# A minibinder at the strand edge of a phosphoesterase

The starting design is a 63-residue minibinder that lays its third strand against the strands of its target, a phosphoesterase from Bacillota.

Target sequence: MRILVVSDTHGDVYSLQQAVLQQPKAEVIIHLGDGASEASDLKFQYPNKAVLQVRGNCDWGNSLPIFGIQTIEGKRFFFTHGHAYHAKSGMLSLVMAARENHADVLLFGHTHLAVTDYENGLYIMNPGTLSGSGCGRKTYGIVDITPAGIVTNIMNLR

Starting binder sequence: MKIIIERDEDDVTAIIEFDDGDEVELSFSFDASVSDNVLTFRNEANGQTVRFSPEDGFEISHD

Structure prediction before any mutation:
Amino acid sequence: MRILVVSDTHGDVYSLQQAVLQQPKAEVIIHLGDGASEASDLKFQYPNKAVLQVRGNCDWGNSLPIFGIQTIEGKRFFFTHGHAYHAKSGMLSLVMAARENHADVLLFGHTHLAVTDYENGLYIMNPGTLSGSGCGRKTYGIVDITPAGIVTNIMNLR
Amino acid sequence: MKIIIERDEDDVTAIIEFDDGDEVELSFSFDASVSDNVLTFRNEANGQTVRFSPEDGFEISHD
């Protein structure tokens, strides 16, 4: 099972669509916020994929949840944009929230910095941003769930 | 099981394709090495190691 993880698209519909096309085997797409409109459109464009969304700090005036909890292939995902957990100031609140929810995987965005980490059974990922401007690369994440475990990857948009 | 190496201009990726159609993709985050017929992919950022060997197959471990 492959999960596509994207964040902070900030209106870059093209880059979001390219990420989806580069990962045709992803059955689940998780959009971590700051791009609610283009993420919502994916539900119509790809009716056979599960598209999960959370609210970012720039997603003013929508009713998306601040965080999501989903079990996918027996693995428990806690995913949030991270602004409500002060992600730019450190990981403490995010990790505490993920562990309180018995998560196997913590997904967050907001910082625009791609990260993979692992701590005492918890996989941690920030996919970076698909809106990359200036010097930054446009990135996304994938999570592969296998019988042997979880593999996390950061991918450059091709 | 197949291991496919793809090059896309600036990036090289490894794809481990299982017989049931599932796959694992290993990108620039992983450093690849081969020793004694064991293929190893190491991500130094999260301490994850993915190994493939004829005897033990596909294995995932962490520091």

Binder Glu25 and Ser27 make backbone hydrogen bonds to target Asn153, while binder Glu23 forms salt bridges with target Arg2 and Lys25. The binder's loops and strands 6 and 7 cover a neighboring surface that includes target Thr116, Tyr123 and Val151. All structures and binding effects here are computed, and none of these binders has been made or tested.

## Strand 3 and its surroundings

What happens when the binder takes E25R+F58M, in strands 3 and 7?

The variant ranks about the same, so the starting design remains the current lead. Arg25 keeps the backbone hydrogen bonds to target Asp144 and Asn153, but loses a hydrogen bond to target Gln23 and replaces the salt bridge to target Arg2 with like charges close together. Met58 touches target Ala148 without reaching Thr146 as Phe58 does. New contacts elsewhere, including a hydrogen bond from binder Gln48 to target Tyr123, may offset these losses.

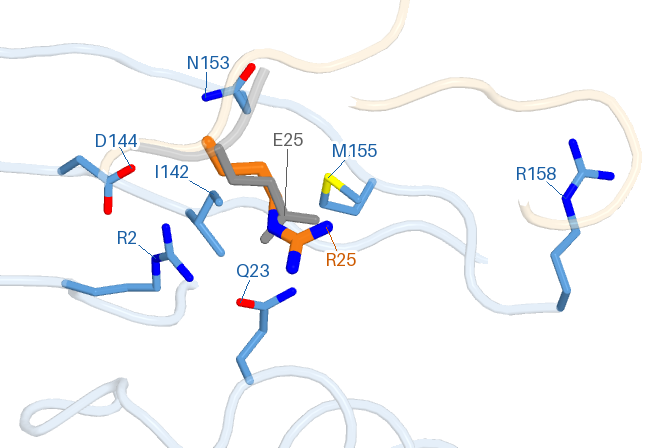
E25R is shown with the old side chain in gray, the new one in orange, and target residues including Arg2, Gln23 and Ile142 in blue. Throughout, dashed lines are the polar contacts of just the one model drawn; only those that persist from model to model count as bonds in the text.

How does the loop substitution N46Y fare?

It underperforms in silico and is dropped. Binder Asn46 rests against target Thr116 and Asp117 and hydrogen-bonds to Thr152, whereas with tyrosine the binder cannot be placed reliably. A large, rigid ring may fit this site poorly.

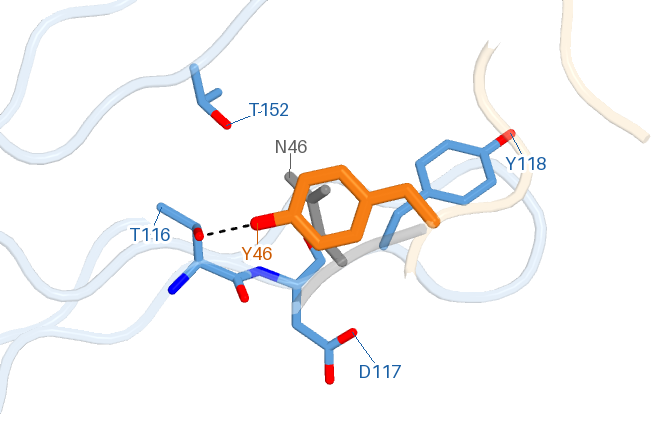
N46Y is shown beside target Thr116, Asp117, Tyr118 and Thr152.

What does V24P do in strand 3?

It is expected to hurt, so valine stays. Binder Val24 lies against target Val151, but the proline variant has no dependable binding arrangement. Proline lacks an amide hydrogen and restricts the backbone, which probably disturbs the strand right beside its hydrogen bonds to the target.

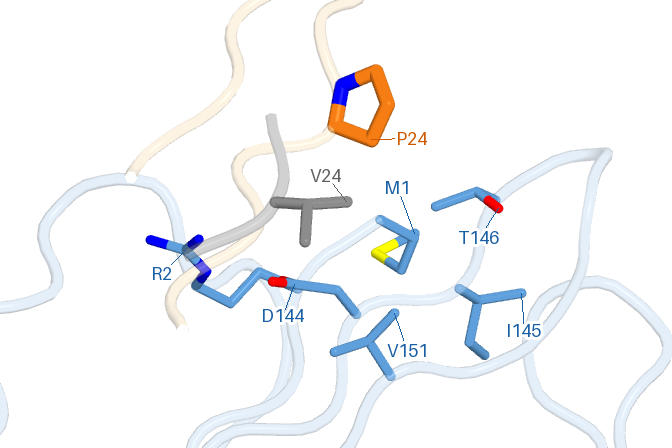
The V24P variant is laid onto the earlier design's pose near target Arg2, Asp144 and Val151.

## The loops and strand 6

Where does A45Q+V50M, in a loop and strand 6, leave the design?

It comes out roughly level and is not kept. Binder Ala45 and Val50 only graze the target, while the longer Gln45 hydrogen-bonds to target Thr116 and Met50 settles against target Val151. Binder Gln48 also gains a hydrogen bond, but binder Phe28 and Phe30 lose some packing, so the changes may cancel.

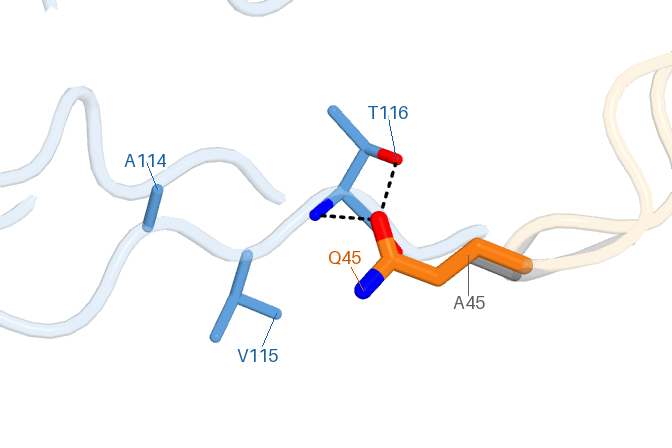
A45Q appears with target Ala114, Val115 and Thr116.

Does D10R+D11E+A45S, spread over two loops and strand 2, shift the ranking?

There is no clear predicted change, and the current lead stands. Binder position 10 makes no lasting target contact with either charge. Glu11 preserves Asp11's hydrogen bond to target Asn156 and adds packing there, Ser45 hydrogen-bonds to target Thr116, and binder Phe30 loses touch with target Val151. As in the previous step, a new hydrogen bond from position 45 comes without a net gain.

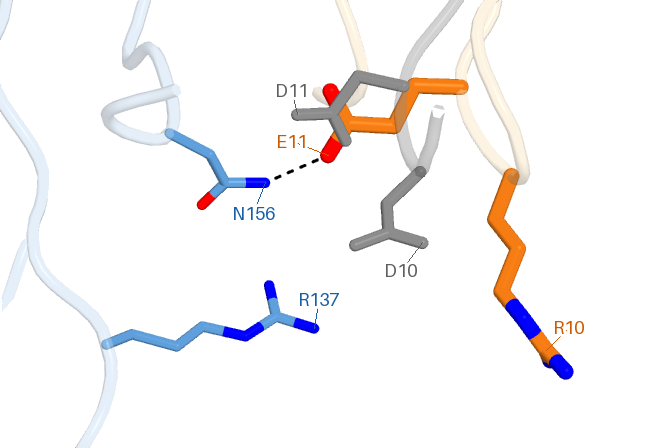
D11E and D10R are shown with target Arg137 and Asn156.

What follows from V50P in strand 6?

The result is a predicted loss, and the substitution is discarded. Binder Val50 only brushes target Val151, yet with proline the modelled complex becomes uncertain. So slight a contact hardly explains this, and damage to the binder's own strand seems more likely.

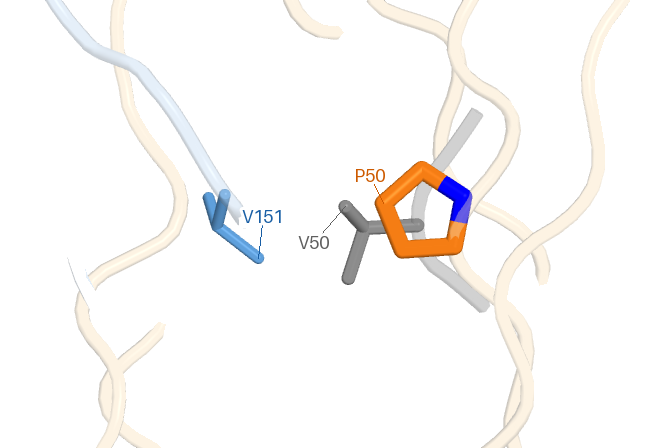
V50P is shown next to target Val151.

## Strands 2 and 3 and the contact loops

How does T13W+L26S+I60V, in strands 2, 3 and 7, compare with the current lead?

It ranks lower and is set aside. In the current lead, Thr13 has no stable target contact, Leu26 skims target Val151 and Asn153, and Ile60 covers target Ala148, Gly149 and Val151. The variant has no trustworthy placement. Shrinking two hydrophobic side chains could weaken the fold or the interface, as could adding a bulky tryptophan, and this step cannot separate them.

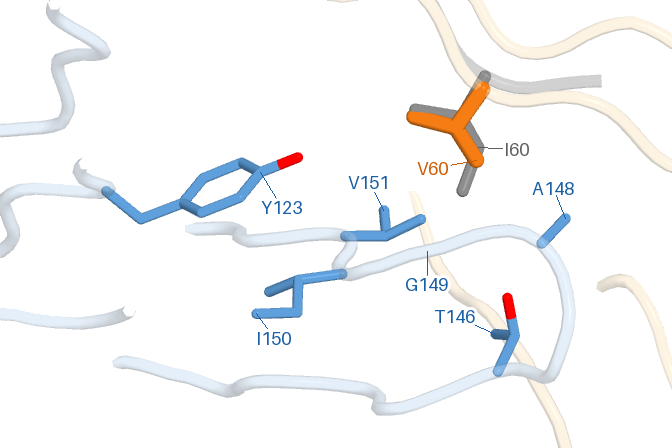
I60V is shown among target residues including Ala148, Gly149 and Val151.

What is the effect of E25M alone in strand 3?

It brings a predicted gain and becomes the current lead. Met25 gives up glutamate's salt bridge to target Arg2 and hydrogen bond to target Gln23, and lies against Arg2 instead. It retains the packing with target Ile142 and Met155 and the backbone hydrogen bonds. Binder Ser27 shifts its packing from target Met155 to Asn153. This partly hydrophobic site appears to suit a flexible, uncharged side chain better than glutamate or the arginine seen earlier.

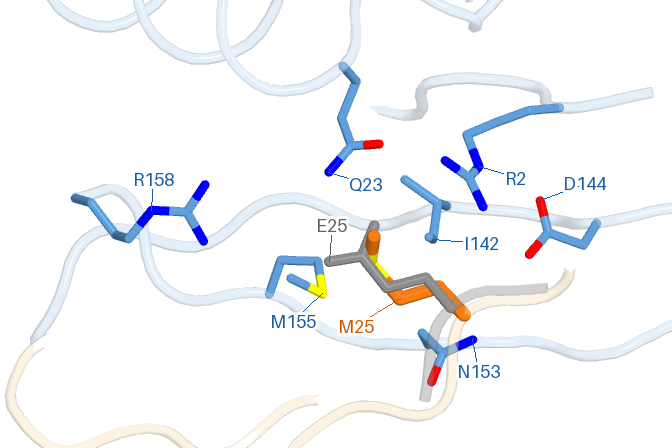
E25M is shown with target residues including Arg2, Ile142 and Met155.

With Met25 in place, what comes of the loop substitutions F28N+N46Q?

The pair outperforms the current lead in silico, and both are carried forward. Asn28 abandons Phe28's packing against target Ile154, Met155 and Asn156. Gln46, one methylene longer than asparagine, keeps the hydrogen bond to target Thr152, adds one to Thr116 and reaches Tyr118.

Elsewhere, target Lys25 gains a salt bridge from binder Glu17 and a backbone hydrogen bond from binder Gly21. Binder Ser27 loses its bond to target Ile154, and binder Ile60 leaves target Val151. Glutamine's reach is a plausible benefit, but neither substitution is tried alone.

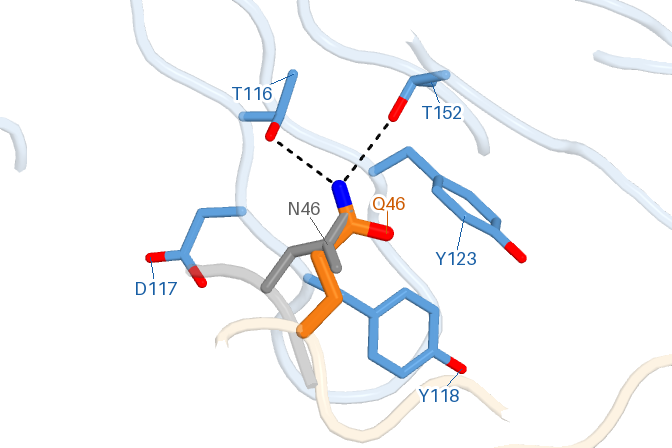
N46Q appears with target residues including Thr116, Tyr118 and Thr152.

How much difference does A14T+V24L make in strands 2 and 3?

It produces a large predicted gain, and both substitutions join the current lead. Binder position 14 has no persistent target contact before or after. Leu24 keeps valine's contact with target Val151 and extends to Asp144. Fuller packing by the longer side chain is a likely contributor, although Thr14, a good strand former, may help through the binder's fold.

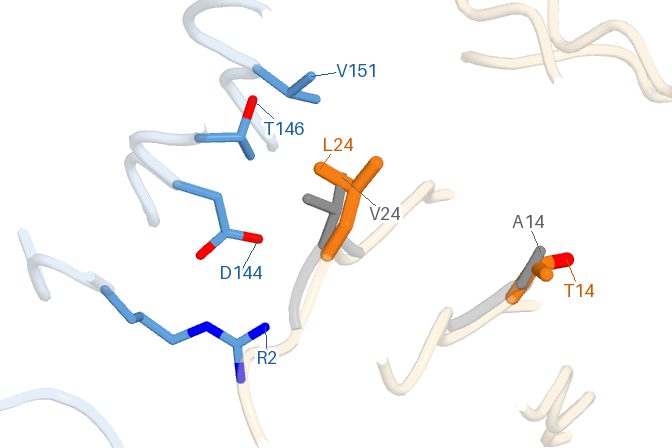
V24L and A14T are shown with target Arg2, Asp144, Thr146 and Val151.

What about D11Y+F30L, in strand 2 and a loop?

This pair is computed to be strongly unfavorable and is not adopted. Tyr11 loses Asp11's hydrogen bond to target Asn156, and Leu30 loses Phe30's contact with target Val151. Binder Leu26 picks up Val151, but binder Met25, Ser27 and Phe58 each shed some packing. Earlier steps lose the Phe30 contact with no net cost, so the cause may lie with position 11 or with a structural role for the phenylalanine.

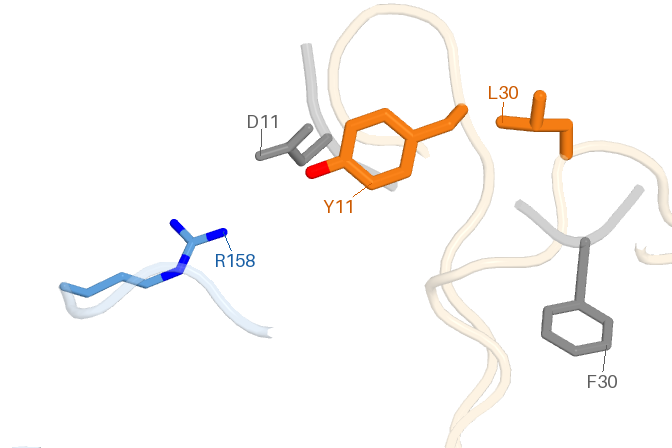
D11Y and F30L are shown with target Arg158, with the old binder laid onto the new pose.

How does the design respond to E23D+S27N+Q46L, in strand 3 and two loops?

It ranks higher, and all three are retained. Binder Asp23, though shorter, preserves the salt bridges to target Arg2 and Lys25. Asn27 trades serine's side-chain hydrogen bond to target Asn153 for one to the backbone of target Ile154. Leu46 forgoes glutamine's hydrogen bonds and nestles against target Thr116, Asp117 and Tyr118, while binder Met25 loses contact with target Met155. Fit may matter more than polarity at position 46, though the credit cannot be divided.

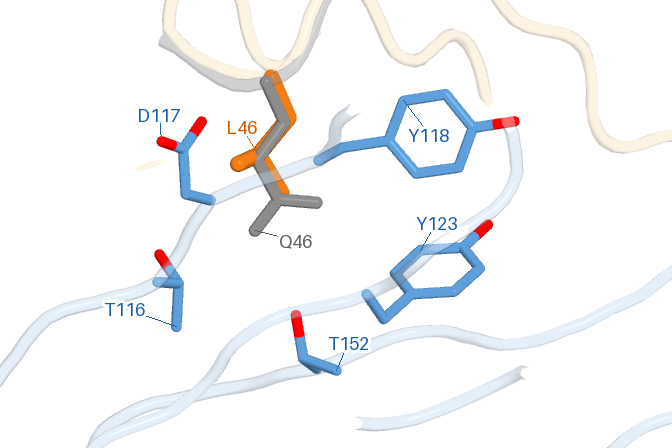
Q46L is shown with target residues including Thr116, Asp117 and Tyr118.

## Strands 6 and 7 and the strand 3 edge

Does V50T in strand 6 change the prediction?

Yes, it is expected to hurt, and Val50 remains. Both side chains make only glancing contact with target Val151, so the contacts do not explain the result. Threonine has nearly valine's shape but carries a hydroxyl. Together with the earlier tolerance of methionine, this suggests a preference for a hydrophobic residue.

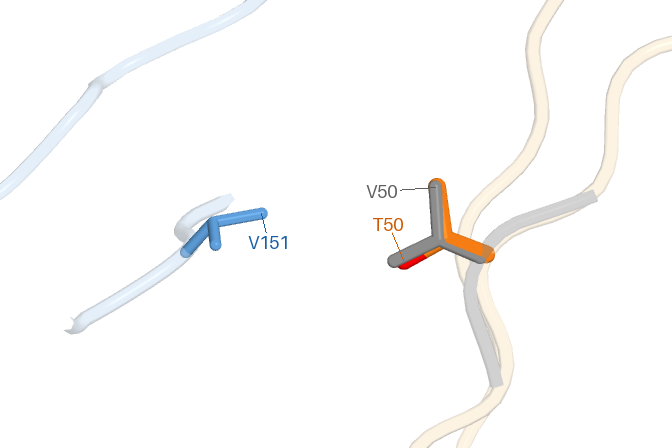
V50T is shown beside target Val151.

Where does G21P+L26P+F58M, in strands 3 and 7, rank?

It falls far below the current lead and is dropped. Before the change, binder Gly21 makes a backbone hydrogen bond to target Lys25, Leu26 lightly touches target Val151 and Asn153, and Phe58 covers target Thr146 and Ala148. Afterward, no reliable complex emerges. Since F58M also appears in a neutral step, the two prolines in strand 3 are the likelier cause.

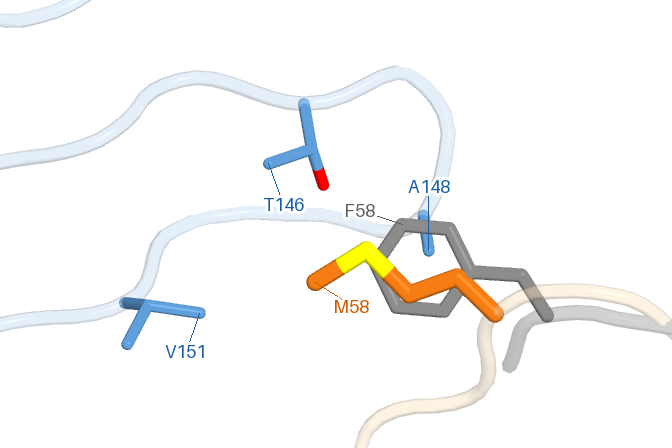
F58M appears with target Thr146, Ala148 and Val151.

What does Q48L+H62I bring to strands 6 and 7?

It brings a large predicted loss, and neither substitution is kept. Binder Gln48 hydrogen-bonds to target Tyr123 and the backbone of Ile150. Binder His62 also bonds to Tyr123, and lies against both it and target Tyr118. Leucine and isoleucine side chains cannot form such bonds, which may explain why the variant finds no well-defined position on the target.

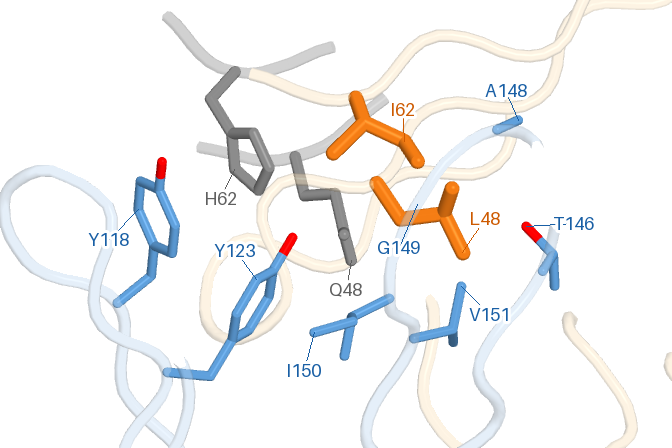
The Q48L+H62I variant is laid onto the earlier design's pose near target Tyr118, Tyr123 and Ile150.

How does N27A+F58W, in a loop and strand 7, perform?

It underperforms by a wide margin in silico, leaving the current lead unchanged. Ala27 keeps the backbone hydrogen bond and packing with target Asn153 but loses the bond to target Ile154. Trp58, despite its size, scarcely meets target Ala148 and loses Phe58's contact with target Thr146. Either loss, or both, could be responsible.

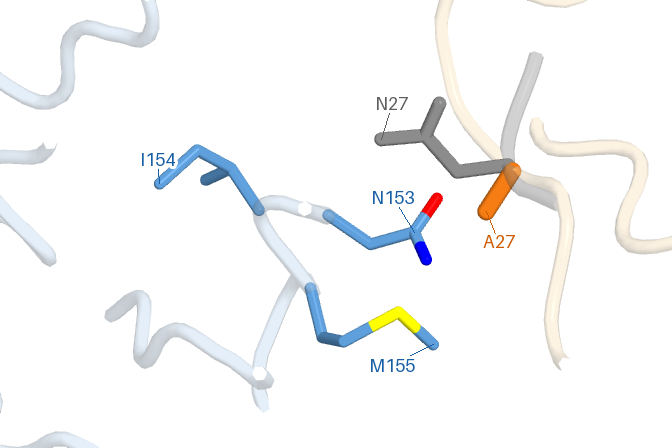
N27A is shown with target Asn153, Ile154 and Met155.

## The whole interface

The best design overall carries A14T+E23D+V24L+E25M+S27N+F28N+N46L. It ranks far higher than the start, and its interface is predicted with confidence.

Final binder sequence: MKIIIERDEDDVTTIIEFDDGDDLMLNNSFDASVSDNVLTFRNEALGQTVRFSPEDGFEISHD

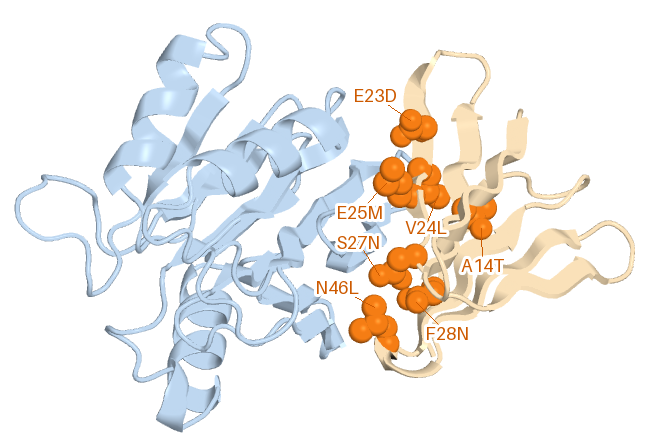
The final complex is shown with the target in pale blue, the binder in pale orange, and side chains that differ from the start as orange spheres.

The predictions favor an intact strand 3 and following loop, with backbone hydrogen bonds to target Lys25, Asp144 and Asn153. Along this stretch they favor an acidic residue at binder position 23 for target Arg2 and Lys25, leucine at 24 against target Asp144 and Val151, methionine at 25 against target Arg2 and Ile142, and a small hydrogen-bonding side chain such as asparagine at 27. Of the retained substitutions, only E25M shows its predicted benefit in isolation.

Around that strand, the predictions favor leucine or glutamine at binder position 46 beside target Thr116 and Tyr118, and polar Gln48 and His62 beside target Tyr123. They also support keeping the binder's hydrophobic Phe30, Val50, Phe58 and Ile60 near the target stretch from Thr146 to Val151, and an acidic residue at 11 for target Asn156. Much of this evidence comes from combined substitutions.

The predictions disfavor proline in strands 3 and 6, tyrosine at 46 and threonine at 50, along with combinations that remove the side-chain hydrogen bonds made by binder positions 11, 27, 48 and 62.